The target was a calcineurin-like phosphoesterase domain-containing protein from Bacteroidales.

Target sequence: MNKIYFTADLHFGHTNILKHQPNRLFAGENDSTKHDEWLLELWRNTVGKKDMIYILGDLTFLKSEGARLLLEKLPGRKYMVVGNHDGSIKAYRQYFMRFEDIIDLTVKPTLCPEIPENVMLTMCHYPMVTWNHKPYGSIMLHGHCHGKLDEYNASSPDLLFDVGIDGKLASKYGGFIPMEAIYAETMAKTGGLSTHQ

Starting minibinder sequence: HLTRAERLQAEANRLEEELDAALDDEEARAGVARKVRRFVRRVERFLASPGDGSDEDRRQRRMLRIHLEAAKLMFRVAYGKSADDD

Co-folded model of the target and the binder:
């Protein structure tokens, strides 16, 4: 069966991320070459050709042709949630199954057998405080914050998770977050999804 | 020419970078806090103005409202107080 993964804030080609994110492998390096190779290997070792990956923004800082060449190297069916630094890949939307500001998705066990029930997701690059079907247990996935909201998200009753590469969830699951991990984290937080009031 | 909404989105991007850079520097953090409060006021003023009724304008305003609420949340987490009135 095909797997579903979530990530954000990879920042391919972004040397300045290495100066500002101490948790990132190769922090302090003067160029992004080793960092980008590490991310590419992580992706190739995680995402199979038929797997689905949702990228919740800030994929690459590479220039237009560099961005195109990168996209050709990344396996899997790619779904893009647009972030604040994604201008260079707008011209290459054909590499993505979806390319939107916000994605609402219901993941069913027929698509993801590792989950026992339907799971509603709202995906945005930015953390949201109100989202579609929030009272019915829809889960908010975001990036942007580079782990800085992890304590807030953990202590909040809201189903709000940072899937970015710099966050605690990425660290816990070895990089990209599989769908069953989102479900497990939700169960740990609430004891169960509520579809009833 | 960039629209007003596009200019405000670019400002949000720059403030995000400044906040990240200033997180461990208390003097820089005070300056960033003032910029975030000014940004919040500018976005609120823009959103209070009438739109042009287009689908693009509605989409841009929706995204700016999301930026605004995210900035307020991150400000509260970073500084322990509201960006709105103080």
């Amino acid at each position: 069966m095909n797997k579903i993964y979530f990530t954000a804030d990879l920042h391919f080609g972004h040397t300045n991320i290495l100066k500002h994110q101490p948790n990132r492998l190769f922090a302090g390096e003067n160029d992004s070459t080793k960092h980008d190779e590490w991310l590419l290997e992580l992706w190739r070792n995680t995402v199979g050709k038929k797997d689905m990956i949702y990228i919740l923004g800030d994929l690459t800082f590479l220039k237009s042709e560099g961005a195109r060449l990168l996209l050709e190297k990344l396996p899997g069916r790619k779904y893009m949630v647009v972030g604040n630094h994604d201008g260079s890949i707008k011209a290459y939307r054909q590499y993505f199954m979806r390319f939107e500001d916000i994605i609402d998705l219901t993941v069913k066990p027929t698509l993801c057998p590792e989950i026992p029930e339907n799971v509603m997701l709202t995906m945005c690059h930015y953390p949201m405080v109100t989202w579609n079907h929030k009272p019915y247990g829809s889960i908010m996935l975001h990036g942007h914050c580079h782990g800085k909201l992890d304590e807030y998200n953990a202590s909040s009753p809201d189903l709000l998770f940072d899937v970015g590469i710099d966050g605690k969830l990425a660290s816990k699951y070895g990089g990209f977050i599989p769908m069953e991990a989102i479900y497990a984290e939700t169960m740990a937080k609430t004891g169960g999804l509520s579809t009833h009031q | 020419h960039l629209t007003r909404a596009e200019r405000l989105q670019a400002e949000a991007n720059r403030l995000e970078e400044e906040l990240d850079a200033a997180l461990d520097d208390e003097e820089a953090r005070a300056g960033v806090a003032r910029k975030v409060r000014r940004f919040v006021r500018r976005v609120e003023r823009f959103l209070a103005s009438p739109g042009d009724g287009s689908d693009e304008d509605r989409r841009q305003r929706r995204m700016l409202r999301i930026h605004l609420e995210a900035a307020k949340l991150m400000f509260r987490v970073a500084y322990g107080k509201s960006a709105d009135d103080d």

The structures and outcomes below were all computed predictions, with nothing measured in a lab.

The first step, L8->F in helix 1 of the binder, was flagged as a predicted affinity gain over the starting design. Neither side chain made steady contact with the target, so any effect was probably indirect. Elsewhere, binder M74 gained packing against target K148 and L149, while binder E16 lost its hydrogen bond to target N84 and binder L23 left K148. The variant became the reference.

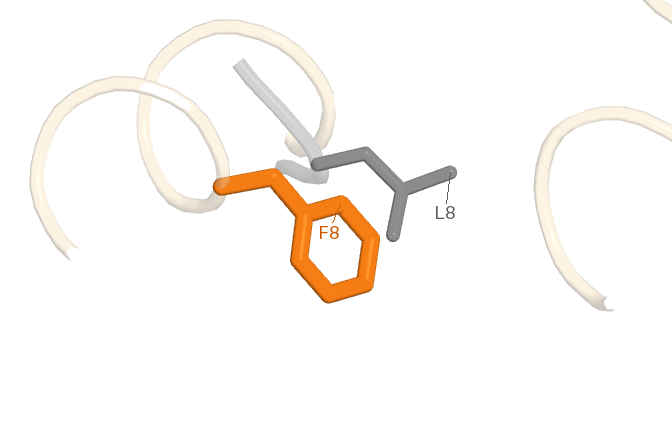
L8->F, with no target residue near enough to draw; close-ups show the old side chain in gray, the new one in orange and target residues in blue. Here and below, any dashes link polar atoms that lie close in one sampled model; the text follows the consensus of the predictions, so the two can differ.

Introduced into helix 3 of the binder, M63->H left the predicted affinity about the same. Methionine had packed against target D101 and Y126. Histidine gave up D101 but stayed against Y126 and formed a hydrogen bond with it, which may have been an even trade. The edit was not kept.

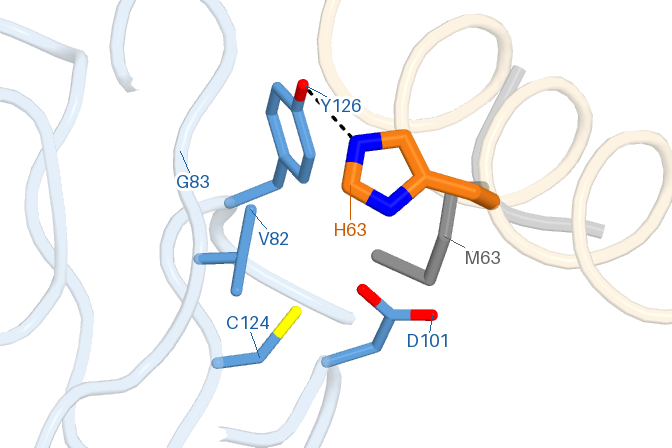
M63->H with target V82, G83, D101, C124 and Y126.

The L73->F variant, also in helix 3, was predicted to be a worse binder than the reference. Leucine had rested on target L149 and Y152, and the larger ring additionally reached P127, M128, V129 and L160. The pose shifted, however, breaking the salt bridge from binder R59 to target D101 and a hydrogen bond from binder N13 to target N84. The wider hydrophobic contact apparently did not make up for these losses, and L73 stayed.

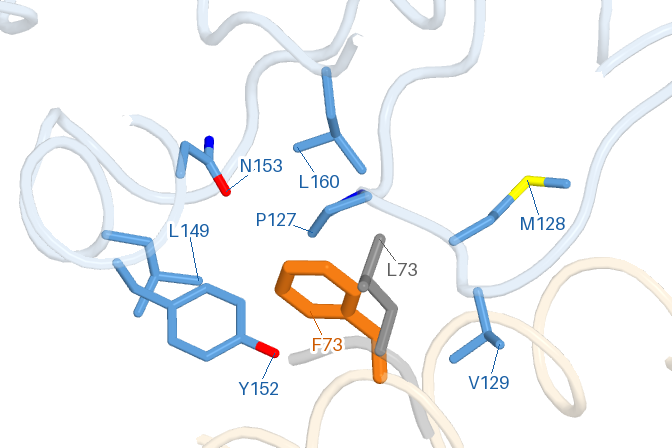
L73->F with target P127, M128, V129, L149, Y152, N153 and L160, the old binder overlaid on the new pose.

In the next step, E6->L in helix 1 made the binder bind far worse in the model. Glutamate had only grazed target K90, and leucine had no lasting contact. Binder N13 and H67 lost hydrogen bonds to target N84 and Y126, respectively, and binder R59 stopped packing on target D101. The contacts at position 6 itself did not explain so large a drop, and the edit was discarded.

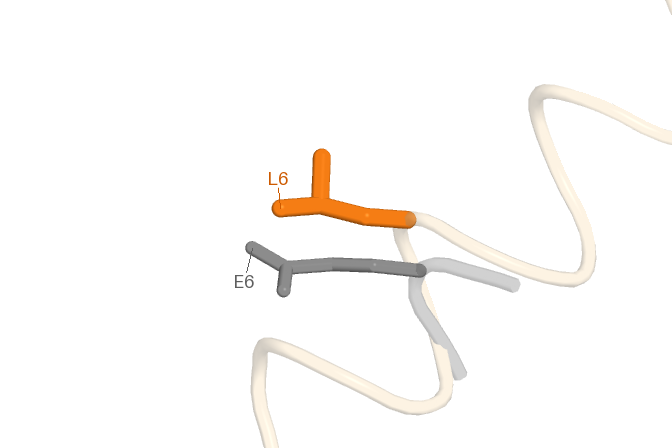
E6->L, the old binder overlaid on the new pose, with no target residue near enough to draw.

Under E16->H, in helix 1, the computed affinity fell sharply. Glutamate had formed a hydrogen bond with target H144, whereas histidine merely packed against H144 and Y126. The binder shifted, losing a hydrogen bond from its N13 to target N84 and the packing of its M63 on target Y126. A carboxylate is a good partner for a histidine ring and may have helped hold helix 1 in place. The reference was unchanged.

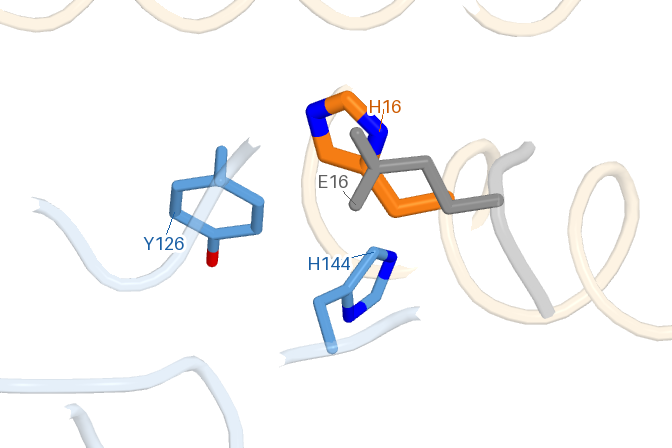
E16->H with target Y126 and H144, the old binder overlaid on the new pose.

On the next prediction, E16->Y made binding much weaker. The model could not place this variant with confidence, so no new contacts could be read. Tyrosine can form hydrogen bonds, but its bulky, neutral ring was presumably a poor substitute for the carboxylate facing target H144. E16 was retained.

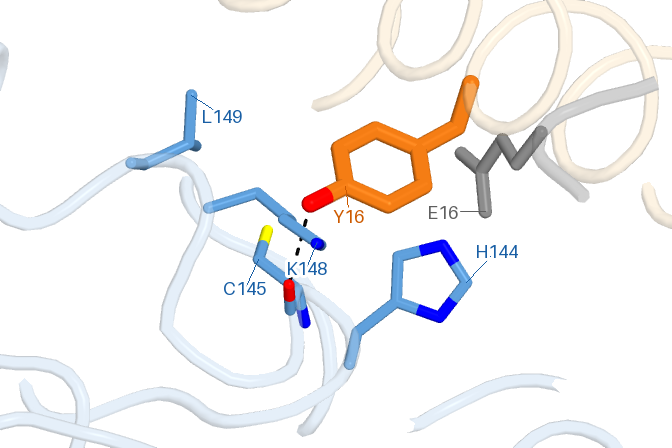
E16->Y with target H144, C145, K148 and L149.

L73->E was flagged as a large predicted affinity loss. It put a charged side chain where leucine had packed against target L149 and Y152, and no reliable binding pose emerged. Burying a carboxylate against such a nonpolar surface means stripping it of water with little in return, which was a likely cause. The edit was dropped.

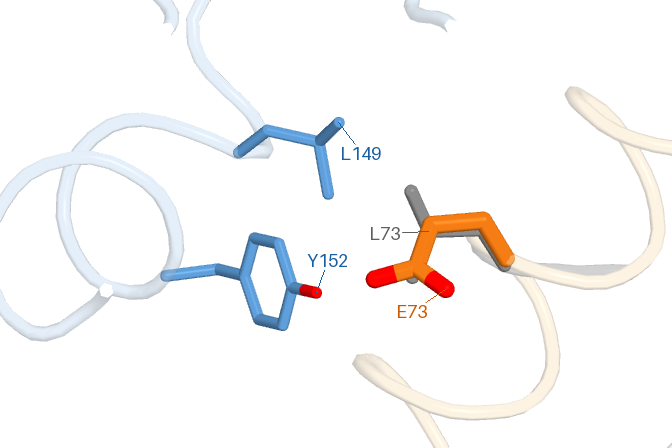
L73->E with target L149 and Y152, the variant overlaid on the earlier design's pose.

Introduced into helix 3, H67->L severely compromised the predicted affinity. Histidine had packed against target N84 and Y126 and made a hydrogen bond to Y126, while leucine held on to neither residue. The pose moved, and the salt bridge between binder R59 and target D101 was lost. This polar patch seemed poorly served by a purely hydrocarbon side chain, and the reference kept H67.

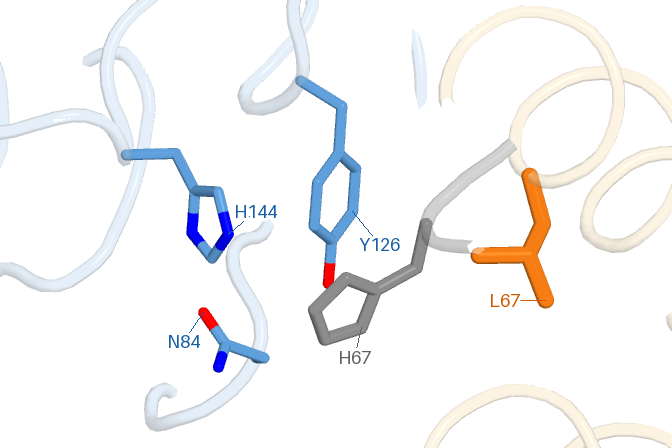
H67->L with target N84, Y126 and H144.

The A70->I variant, in helix 3, was modelled as a far worse binder than the reference. Alanine had sat against target Y126 and P127, and with isoleucine the placement of the binder became uncertain. The helix probably lay too close to the target here to admit a larger, branched side chain. A70 stayed.

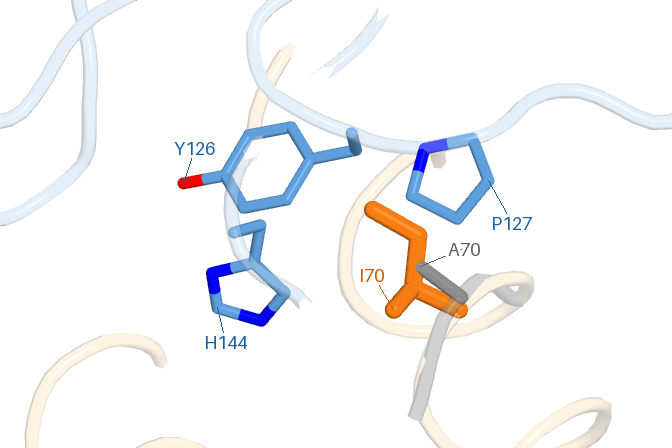
A70->I with target Y126, P127 and H144, the variant overlaid on the earlier design's pose.

E6->I made the binder bind much worse, according to the model. Like leucine, isoleucine gave up the faint contact with target K90 and found no steady replacement. Binder E69 and K72 picked up contacts along target M128 to T130, but binder N13, R59 and M63 lost interactions with target N84, D101 and Y126, respectively. The local contacts again offered little explanation, although losing a charged, helix-friendly residue may have mattered. The edit was set aside.

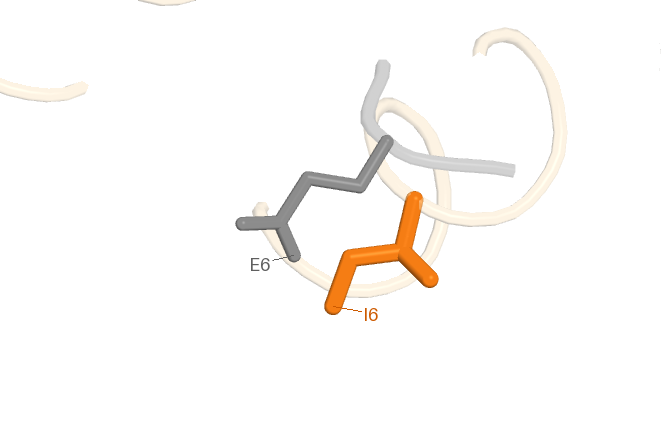
E6->I, the old binder overlaid on the new pose, with no target residue near enough to draw.

Under L73->S, the predicted affinity dropped steeply. No dependable pose was found, and the small, polar serine probably could not cover target L149 and Y152 as leucine had. Together with the phenylalanine and glutamate variants, this suggested a need for a hydrophobic side chain of moderate size. The reference kept L73.

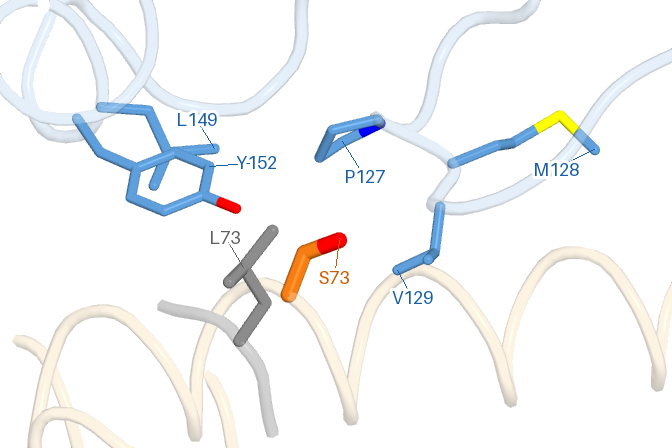
L73->S with target P127, M128, V129, L149 and Y152.

On the following prediction, M63->V made binding far weaker. Methionine had lain against both target D101 and Y126, but valine only brushed D101. The binder shifted, its R59 lost the salt bridge to D101, and its A70 came off target P127. Since histidine had been tolerated here, the likely requirement was enough length to reach Y126. The edit was not carried forward.

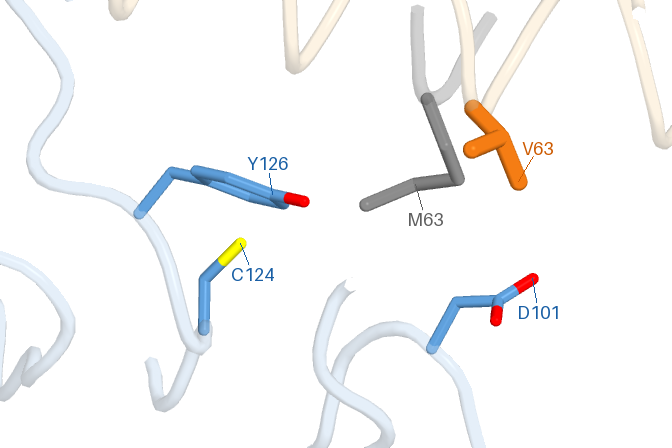
M63->V with target D101, C124 and Y126.

R62->N, in helix 3, was flagged as a predicted affinity gain. Neither arginine nor asparagine was in steady contact with the target, and no contacts changed elsewhere, so the interface gave no explanation. The variant, now carrying L8->F and R62->N, became the reference.

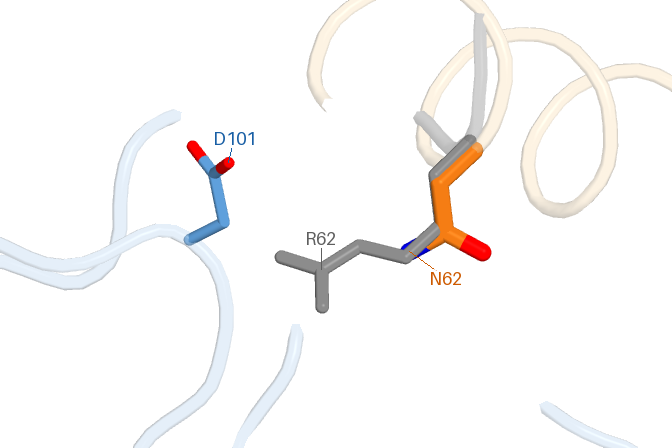
R62->N with target D101.

Introduced into this new reference, E16->A greatly reduced the computed affinity. Alanine could not form the hydrogen bond to target H144 and was left only just in contact with it. With a small side chain faring poorly as the aromatic ones had, the loss of the carboxylate looked a better explanation than crowding alone. The edit was discarded.

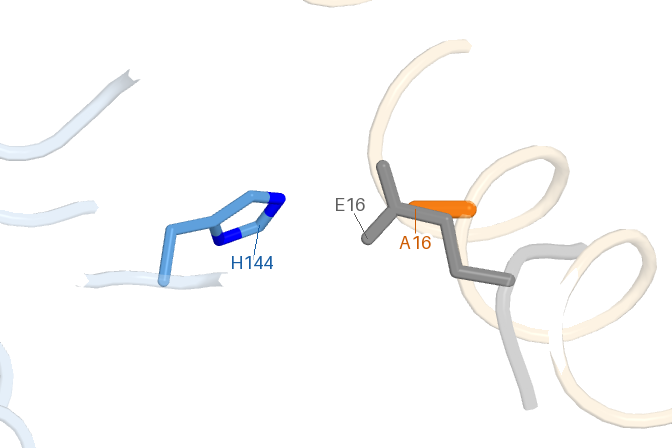
E16->A with target H144.

The E16->H variant, now made with N62 present, was predicted to be a much worse binder than the reference. This time the model settled on no trustworthy pose. The result again pointed to the value of pairing binder E16 with target H144, and glutamate stayed.

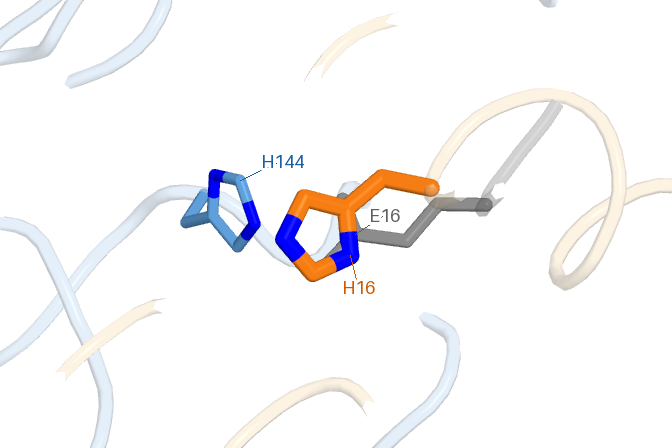
E16->H with target H144, the variant overlaid on the earlier design's pose.

H67->L, repeated on the same reference, made the binder bind far worse in the prediction. Histidine's hydrogen bond and packing with target Y126 disappeared, and leucine again made no stable contact. Binder M74 also came away from target L149, while binder Q9 gained packing on target N84. The loss of the Y126 contact was common to both leucine variants and plausibly drove the drop. The edit was not kept.

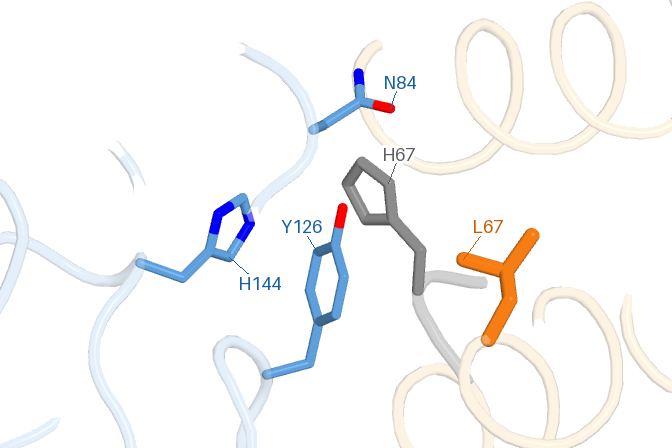
H67->L with target N84, Y126 and H144.

Under H67->R, the predicted affinity rose. Arginine lacked histidine's hydrogen bond to target Y126 but packed against both Y126 and N84. Binder N13 gained a hydrogen bond to the backbone of N84 and packing on target H85, and binder D20 settled against target H20, although binder A70 left Y126. That particular hydrogen bond at position 67 thus appeared dispensable, provided a polar side chain stayed against Y126, which leucine had not done. The variant became the reference.

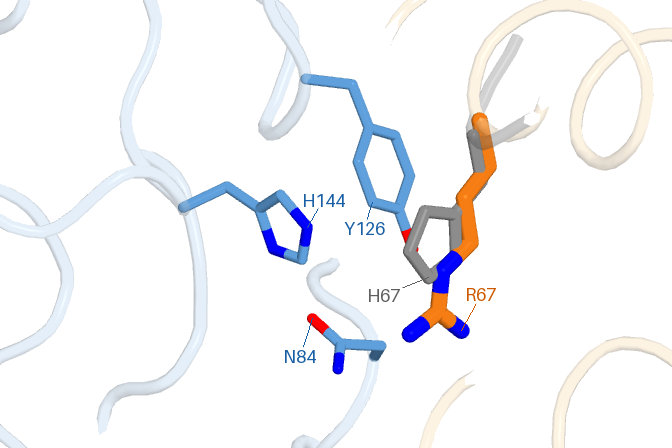
H67->R with target N84, Y126 and H144.

On the next prediction, A70->W made binding much weaker. Tryptophan kept alanine's contact with target P127 and also reached L149. However, binder R67 lost its packing on target N84, binder N13 its hydrogen bond to the N84 backbone, and binder D20 its packing on target H20. As with isoleucine, the added bulk probably kept the binder from seating closely. A70 was retained.

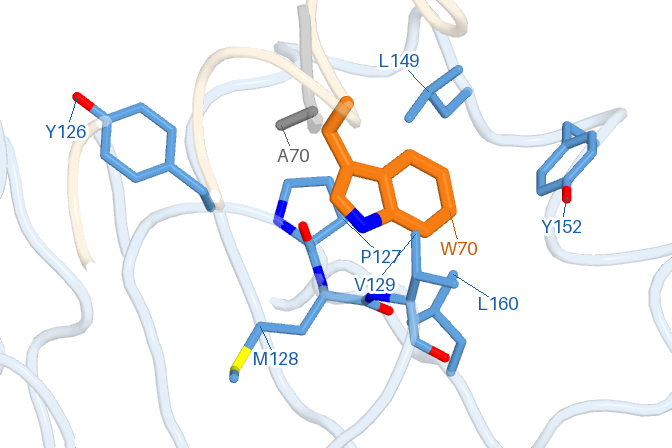
A70->W with target Y126, P127, M128, V129, L149, Y152 and L160.

The best design overall combined L8->F, R62->N and H67->R. It was predicted to bind far better than the starting design, with a confidently modelled interface.

Final sequence: HLTRAERFQAEANRLEEELDAALDDEEARAGVARKVRRFVRRVERFLASPGDGSDEDRRQRNMLRIRLEAAKLMFRVAYGKSADDD

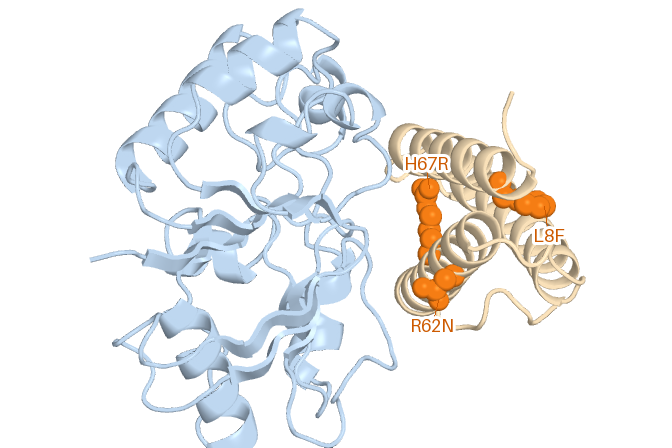
The whole final complex, with the target in pale blue, the binder in pale orange and the side chains that differ from the start as orange spheres.

For this target, the predictions favored polar contacts from binder helix 1. Glutamate at position 16, hydrogen-bonded to target H144, outperformed every replacement tried. Binder N13 formed hydrogen bonds with target N84, and binder D20 made a salt bridge to target K148, although neither position was edited.

On helix 3, the predictions favored a side chain at 63 long enough to reach target Y126 (methionine or histidine), a long polar one at 67 against target N84 and Y126 (arginine over histidine), a small one at 70 against target P127, and leucine at 73 against target L149 and Y152. Binder M74 and V77 extended that hydrophobic patch, I66 packed on target Y126 and M128, and R59 formed a salt bridge with target D101, all without being tested directly. Away from the interface, F8 and N62 were favored for reasons the contacts left unclear.

The predictions disfavored bulk at binder position 70, valine at 63, leucine at 67, polar or aromatic replacements at 73, and leucine or isoleucine in place of E6. Reaching more target residues, as F73 and W70 did, brought no predicted benefit when established contacts around target N84 or D101 were lost.